User: The target is a transglycosylase, or possibly one domain of it: MKVTCKEGCNKEFTISRLKAKRLRDGIEKNYFTCPYCSKEYVSYYTDAAIRKEQKRLLNIEKKHEQTRKLELKEQYKRKYKMVFADIVKASDDLKARIESHANR

The starting design is this nanobody: EVQLVESGGGLVQAGGSLRLSCAASGFTRSIYLMYWYRQAPGKEREWVAAINKIGIAVYADSVKGRFTISRDNSKNTVYLQMNSLKPEDTAVYYCNVSQDPYNPFPPPYWGQGTQVTVSS

Backbone model:
């Protein structure tokens, strides 16, 4: 995907995947850097609990896909929706906490 | 080259409807998740909806029952049917996609978006 380094050198570059860096307390930063000026662009943060729930989300999706019984399929579908929304909220809360401390 | 092109925005009266479209191009691998986000002036971008590869849709509480996300995998296109629109839905709407099945988070790249304005 083409991007412009708007917060740095204004040069265009292409990225294909995010980098991950382990921080304190089991936190991972998922980001990319401008190859010209090294400006970092953070996409999201996870911690160990969020990463466990991400694996759980994938497993629920697989079980839903493999299940033929409609009632069980609906149970996996509902579980998927709940876990997905919980991960989004947990990550938003984590990002707010980390970026609040960085401003201190 | 990967591109995200949103369309279908406009001006509509409260209670009205709009249908947004987003074409994703330049991908060489399967798209697992497709998303809609929105950003009102002076506010942070917020998640609206997501749909996975097999059609499971998830919504933010503020839009449940009013908005419907759908996708056409053959065209790598995601749609947002917005009904019962409120002035609070006024925002620039952005689509995004992810090729990572573990990850409900979109990459940090955004298209220009499409403006939705709901008048009272």
């Amino acid at each position: 995907m083409k991007v412009t380094c708007k917060e740095g050198c204004n040069k265009e570059f292409t990225i294909s995947r995010l980098k991950a860096k382990r921080l304190r307390d089991g936190i991972e930063k998922n980001y990319f850097t401008c190859p010209y000026c090294s400006k970092e662009y953070v996409s999201y943060y996870t911690d160990a609990a969020i990463r466990k729930e991400q694996k759980r989300l994938l497993n629920i999706e697989k079980k839903h896909e493999q299940t033929r019984k409609l009632e069980l399929k609906e149970q996996y579908k509902r579980k998927y929706k709940m876990v997905f929304a919980d991960i989004v909220k947990a990550s938003d809360d984590l990002k707010a906490r980390i970026e609040s401390h960085a401003n201190r | 080259e990967v591109q995200l092109v949103e369309s279908g925005g406009g001006l509509v009266q409260a209670g009205g409807s709009l249908r947004l479209s987003c074409a994703a191009s330049g991908f060489t691998r399967s798209i697992y998740l497709m998303y809609w986000y929105r950003q009102a002036p002076g506010k942070e971008r917020e998640w609206v909806a997501a749909i996975n590869k097999i059609g499971i849709a998830v919504y933010a509480d503020s839009v449940k029952g009013r908005f419907t996300i759908s996708r056409d995998n053959s065209k790598n296109t995601v749609y947002l049917q917005m009904n019962s629109l409120k002035p609070e839905d006024t925002a620039v709407y952005y689509c995004n996609v992810s090729q990572d099945p573990y990850n409900p988070f979109p990459p940090p790249y955004w298209g220009q978006g499409t403006q939705v304005t709901v008048s009272s």

How does it sit?

Expert: Every structure and outcome here is a computed prediction, and none comes from an assay. Residues are numbered sequentially along each chain, not by an antibody scheme.

The binder's CDR2 lies along a target helix bearing Lys77, Tyr80, Lys81 and Phe84, and also reaches the target's His64 and Glu65. Binder residues Leu33, Trp47, Ala50 and Val58 gather around that Phe84. CDR3 stretches from the target's helical Gln54, Leu58 and Ile87 to strand residues such as Tyr44 and Phe32. Each candidate makes one swap in the parent, the best design so far.

User: What does F105Y do? The binder's Phe105, in CDR3, rests against the target's Tyr44, Ile87 and Ser91.

Expert: It ranks worse than the parent. Tyrosine hydrogen-bonds to the target's Asp92, backbone included, but loses Ile87. The new bonds apparently don't repay the lost hydrophobic packing.

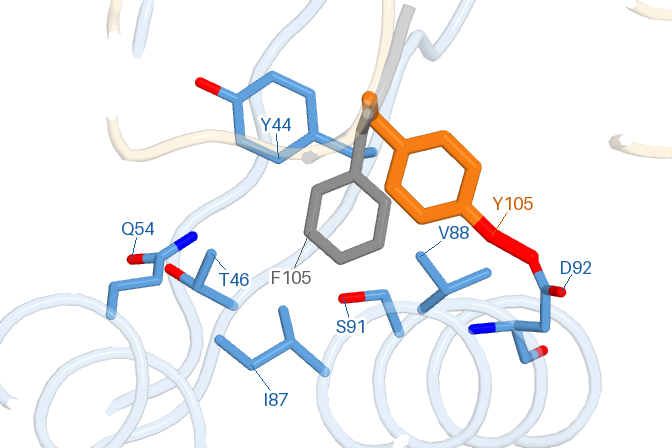
F105Y near the target's Tyr44, Ile87 and Asp92, with the old side chain gray, the new one orange and target residues blue. These views use one predicted model apiece and draw its polar contacts as dashes; some don't hold up in repeat predictions, and the text doesn't count them.

User: And N52F, in CDR2, where asparagine touches the target's Tyr80?

Expert: That is a large predicted loss. The binder can no longer be placed with confidence, so its contacts can't be read. The ring may be too bulky here.

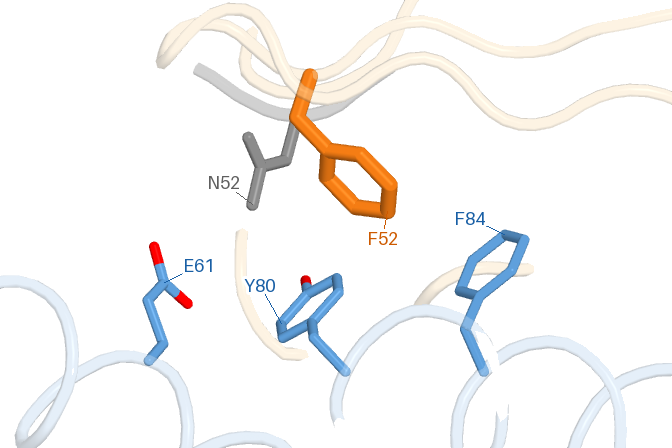
N52F with the target's Glu61, Tyr80 and Phe84.

User: Tyr109, at the end of CDR3, meets the target's Met1. What about Y109F?

Expert: It scores level with the parent. Phenylalanine only grazes the target's Ile15, suggesting that the hydroxyl and the Met1 contact add little.

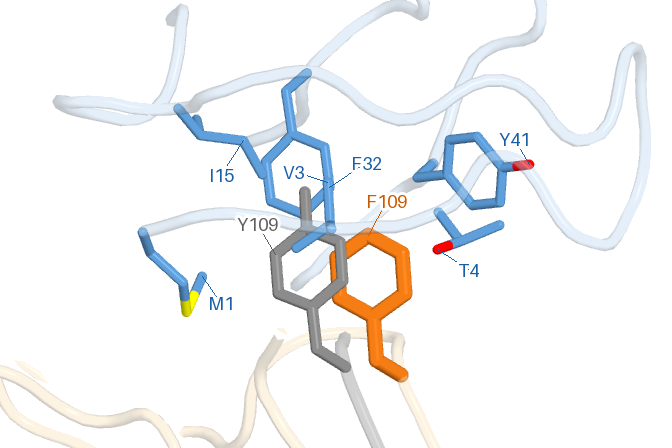
Y109F with the target's Met1, Ile15 and Phe32.

User: How does I56L fare? This CDR2 isoleucine contacts the target's His64, Lys77, Tyr80 and Lys81.

Expert: It is predicted to weaken binding. Leucine keeps Lys77 and Tyr80 but loses the other two. The residues are the same size, so isoleucine's branch near the backbone probably fits better.

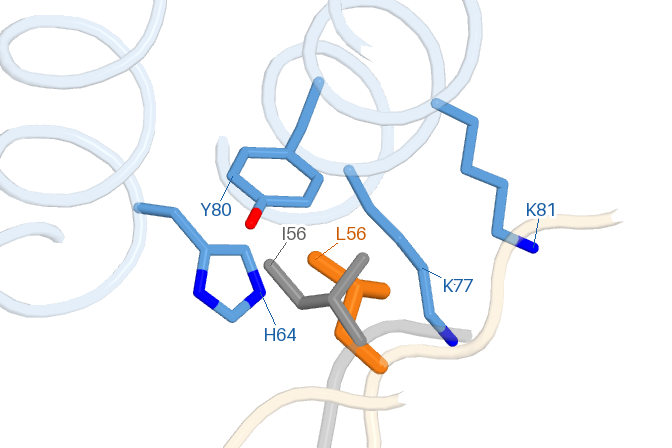
I56L with the target's His64, Lys77, Tyr80 and Lys81.

User: What if N52Y replaces the asparagine beside the target's Tyr80?

Expert: The candidate ranks far worse. As with phenylalanine, no reliable placement emerges, which again hints at too little room for a ring.

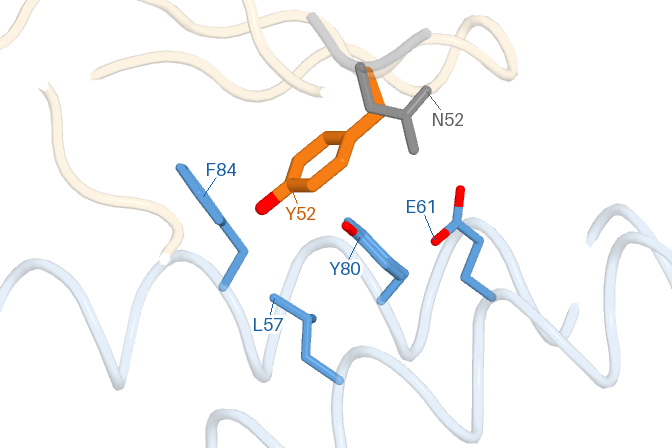
N52Y with the target's Leu57, Glu61, Tyr80 and Phe84.

User: Y109D puts a charge where tyrosine meets the target's Met1. What happens?

Expert: The ranking hardly moves. Aspartate makes no lasting contact with the target, so this position seems peripheral.

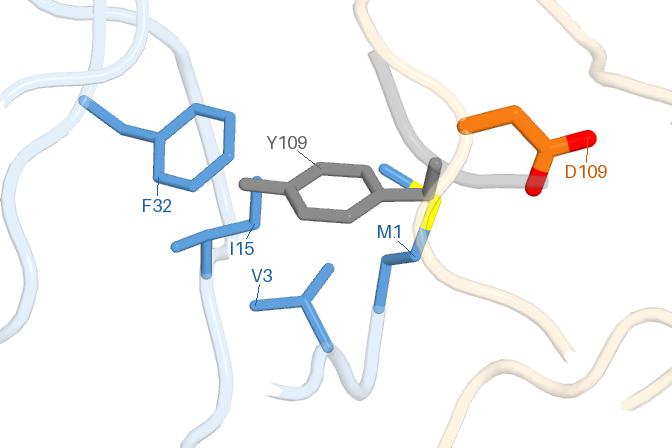
Y109D with the target's Met1, Val3 and Ile15.

User: Asn103, in CDR3, leans on the target's Tyr44 and hydrogen-bonds to it. What does N103S do?

Expert: There is no clear predicted change. Serine merely brushes the target's Tyr44 and Gln54, so the hydrogen bond looks dispensable.

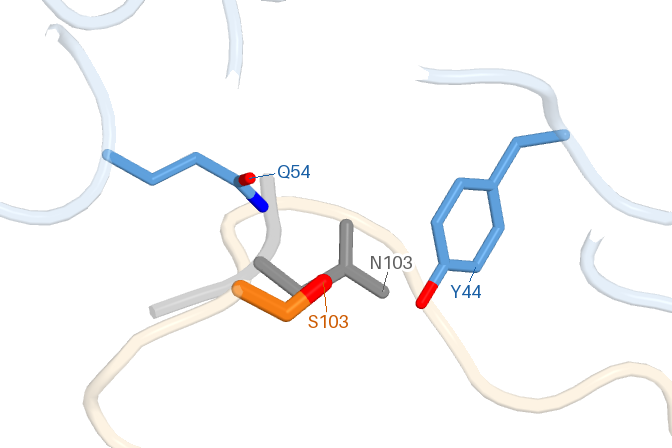
N103S with the target's Tyr44 and Gln54.

User: And Y102L? This CDR3 tyrosine lies on the target's Leu58, and its backbone hydrogen-bonds to the target's Gln54.

Expert: It scores about the same as the parent. Both contacts survive, presumably because the bond needs only the backbone and leucine offers enough nonpolar surface.

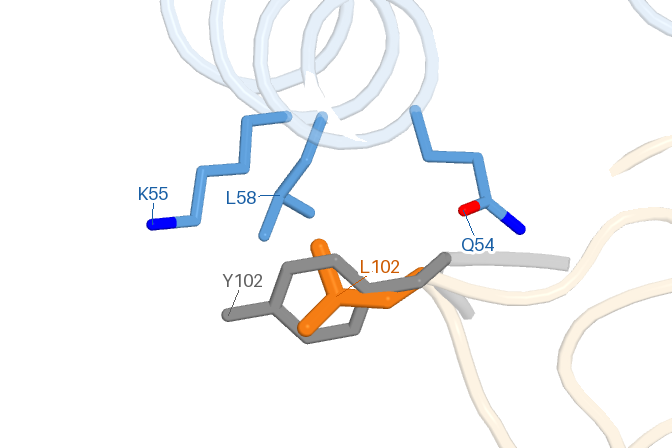
Y102L with the target's Gln54, Lys55 and Leu58.

User: What about N52K, in place of the asparagine on the target's Tyr80?

Expert: It scores below the parent. Lysine keeps Tyr80 and forms a salt bridge with the target's Glu61, but the binder's Ile56 loses the target's Lys81. All three larger residues may crowd CDR2, flexible lysine less than the rings.

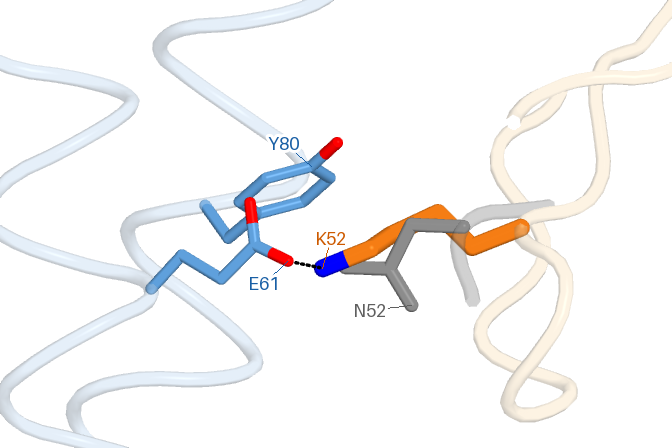
N52K with the target's Glu61 and Tyr80.

User: Ile54, in CDR2, sits against the target's His64 and Glu65. How does I54V do?

Expert: It ranks better and becomes the parent. Valine only skims His64, so the contacts don't explain the gain. A smaller side chain may be easier to accommodate beside these polar residues.

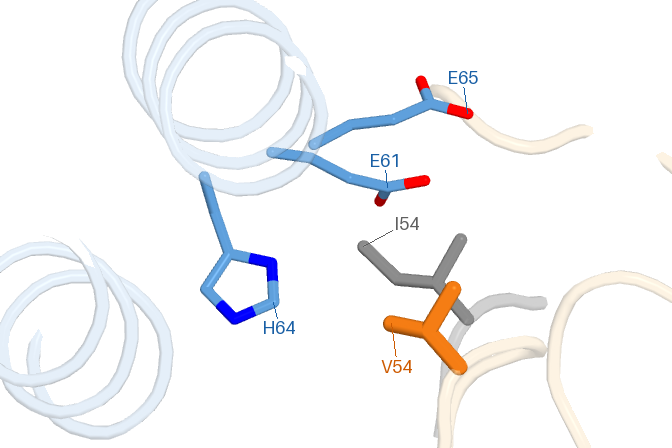
I54V with the target's Glu61, His64 and Glu65.

User: And A57R, where the CDR2 alanine just brushes the target's Lys81?

Expert: The ranking is essentially unchanged. Arginine makes the same faint contact and probably points mostly into solvent.

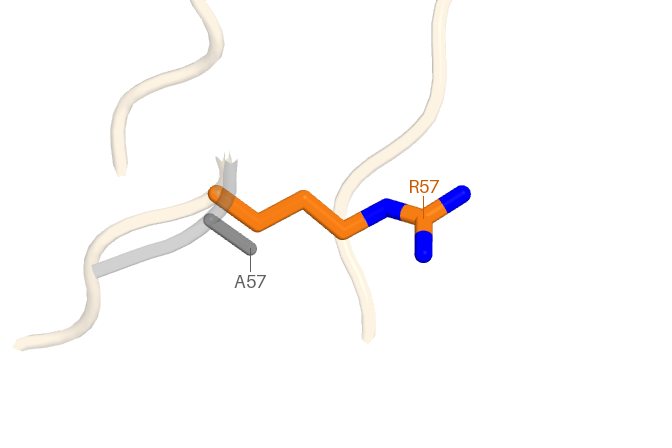
A57R, with no target residue near enough to draw.

User: Next door, Val58 nestles against the target's Tyr80, Lys81 and Phe84. What does V58R do?

Expert: It is predicted to weaken binding sharply. Arginine loses Tyr80, and the binder's Trp47 comes away from the target's Phe84 and Val88. The binder's Asn103 and Tyr109 gain packing on the target's Tyr44 and Ile15. Still, a long, charged side chain beside Lys81 likely disrupts the hydrophobic cluster.

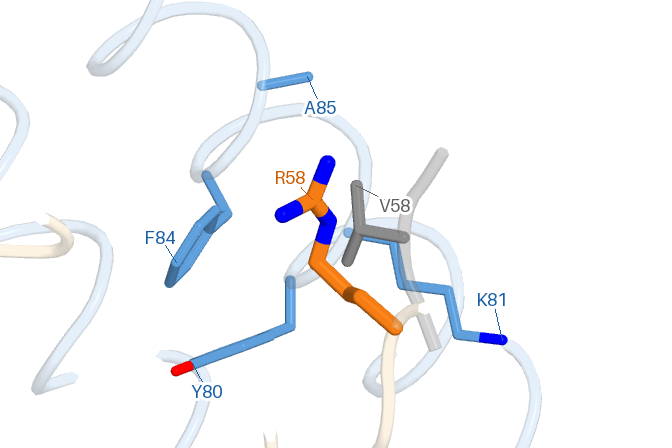
V58R with the target's Tyr80, Lys81 and Phe84.

User: In this parent, Tyr102 simply rests on the target's Leu58. What about Y102R?

Expert: That is a predicted loss. Arginine still touches Leu58, and the binder's Pro101 and Asn103 gain packing. However, its Trp47 loses the target's Val88, and its Pro104 loses the target's Leu57. Since leucine is tolerated here, the charge may be the problem.

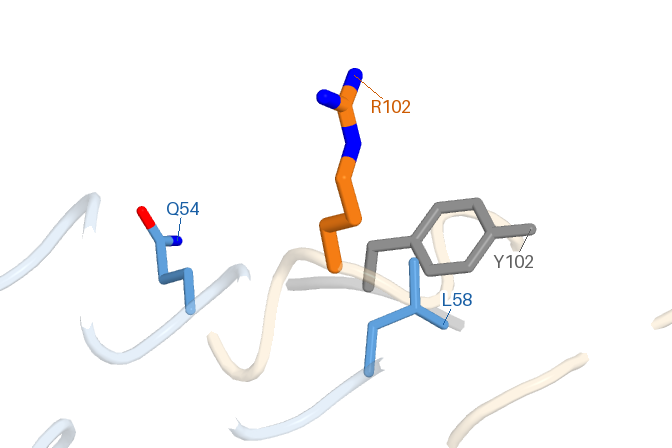
Y102R with the target's Gln54 and Leu58.

User: Pro104, in CDR3, sits among the target's Gln54, Leu57, Phe84 and Ile87. How does P104V fare?

Expert: It scores above the parent and takes its place, carrying I54V along. Valine gives up Leu57, keeps the rest and adds a backbone hydrogen bond to Gln54, which the binder's Phe105 now touches too. Unlike proline, valine has a backbone NH to donate, and it is still compact, which may explain the gain.

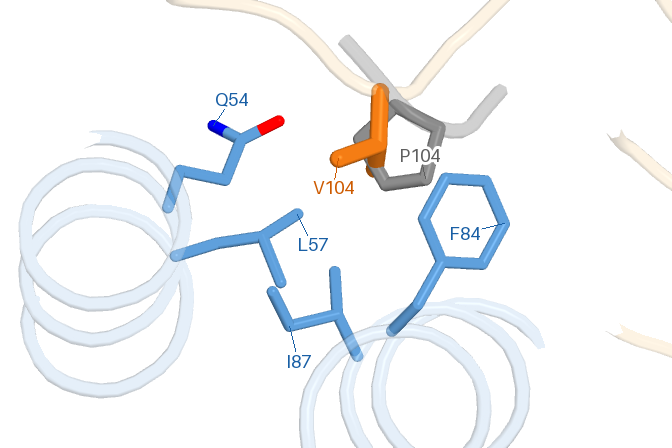
P104V with the target's Gln54, Leu57, Phe84 and Ile87.

User: What does A57P do to the alanine grazing the target's Lys81?

Expert: It ranks alongside the parent, which stays. Proline presses more firmly on Lys81, while the binder's Phe105 loses the target's Gln54. Position 57 appears tolerant.

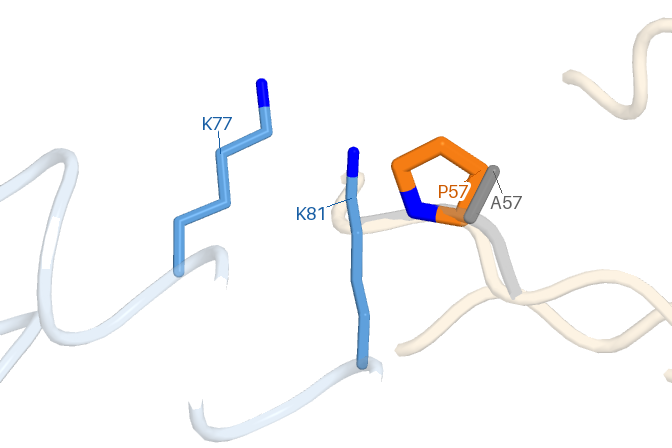
A57P with the target's Lys77 and Lys81.

User: And V104L? Valine has that backbone bond to the target's Gln54 and touches its Phe84 and Ile87.

Expert: The candidate scores far below the parent. Leucine reaches the target's Leu57 but loses the hydrogen bond. The binder's Phe105 leaves Gln54, and its framework Glu44 loses a salt bridge to the target's Lys95. The extra bulk plausibly pushes the loop out of position.

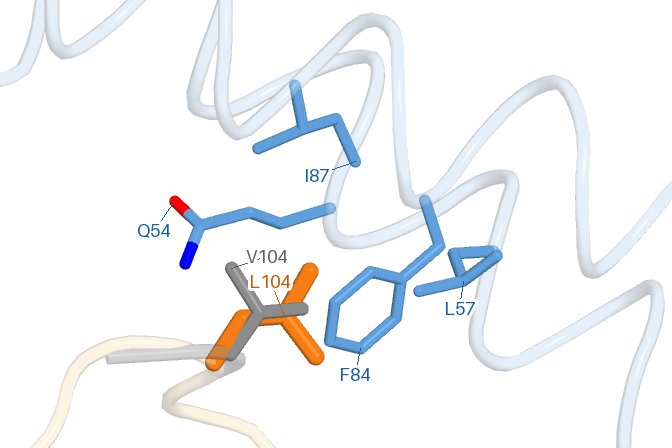
V104L with the target's Gln54, Leu57, Phe84 and Ile87.

User: Phe105 now contacts the target's Tyr44, Ile50, Gln54, Ile87 and Ser91. What about F105W?

Expert: It ranks worse. Tryptophan trades Ile50 and Gln54 for the target's Thr46. The binder's Tyr102 regains its backbone bond, but its Glu44 loses the target's Lys95 and its Trp47 loses the target's Val88. Like tyrosine, tryptophan may be too large or too polar for this pocket.

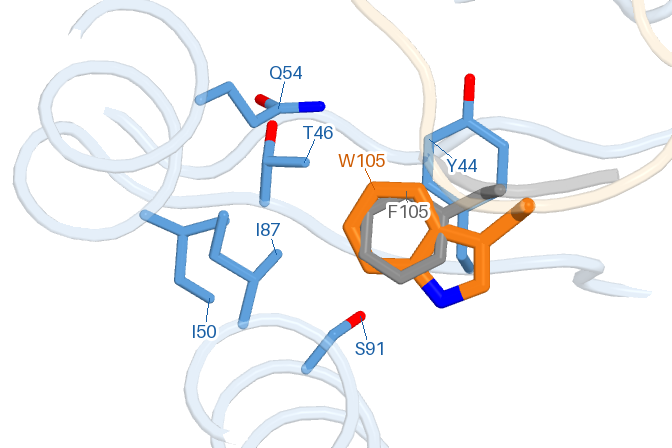
F105W with the target's Tyr44, Thr46, Ile50 and Ile87.

User: Which design is best overall?

Expert: The one with I54V and P104V, which ranks far better than the start and has a confidently predicted interface: EVQLVESGGGLVQAGGSLRLSCAASGFTRSIYLMYWYRQAPGKEREWVAAINKVGIAVYADSVKGRFTISRDNSKNTVYLQMNSLKPEDTAVYYCNVSQDPYNVFPPPYWGQGTQVTVSS

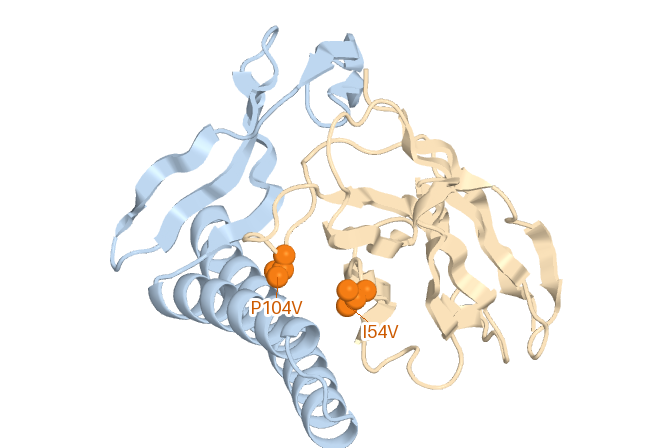
The final complex, with the target pale blue, the binder pale orange and the side chains at I54V and P104V as orange spheres.

User: So what does this target want from a binder?

Expert: The predictions favor snug hydrophobic packing around the target's Tyr80, Phe84 and Ile87. In the binder's CDR2, that means Ile56 and Val58, with a small residue like asparagine at 52 and valine over isoleucine at 54. Its Leu33, Trp47 and Ala50 also surround the target's Phe84, though they go untested.

In CDR3, they favor compact valine at 104, with its backbone bonded to the target's Gln54, and phenylalanine at 105. Tyrosine or leucine serves at 102, while 57, 103 and 109 tolerate the swaps tried.

They disfavor extra bulk at binder positions 52, 104 and 105, leucine at 56, and arginine at 58 or 102. A new salt bridge or hydrogen bond is not expected to help if it costs existing packing.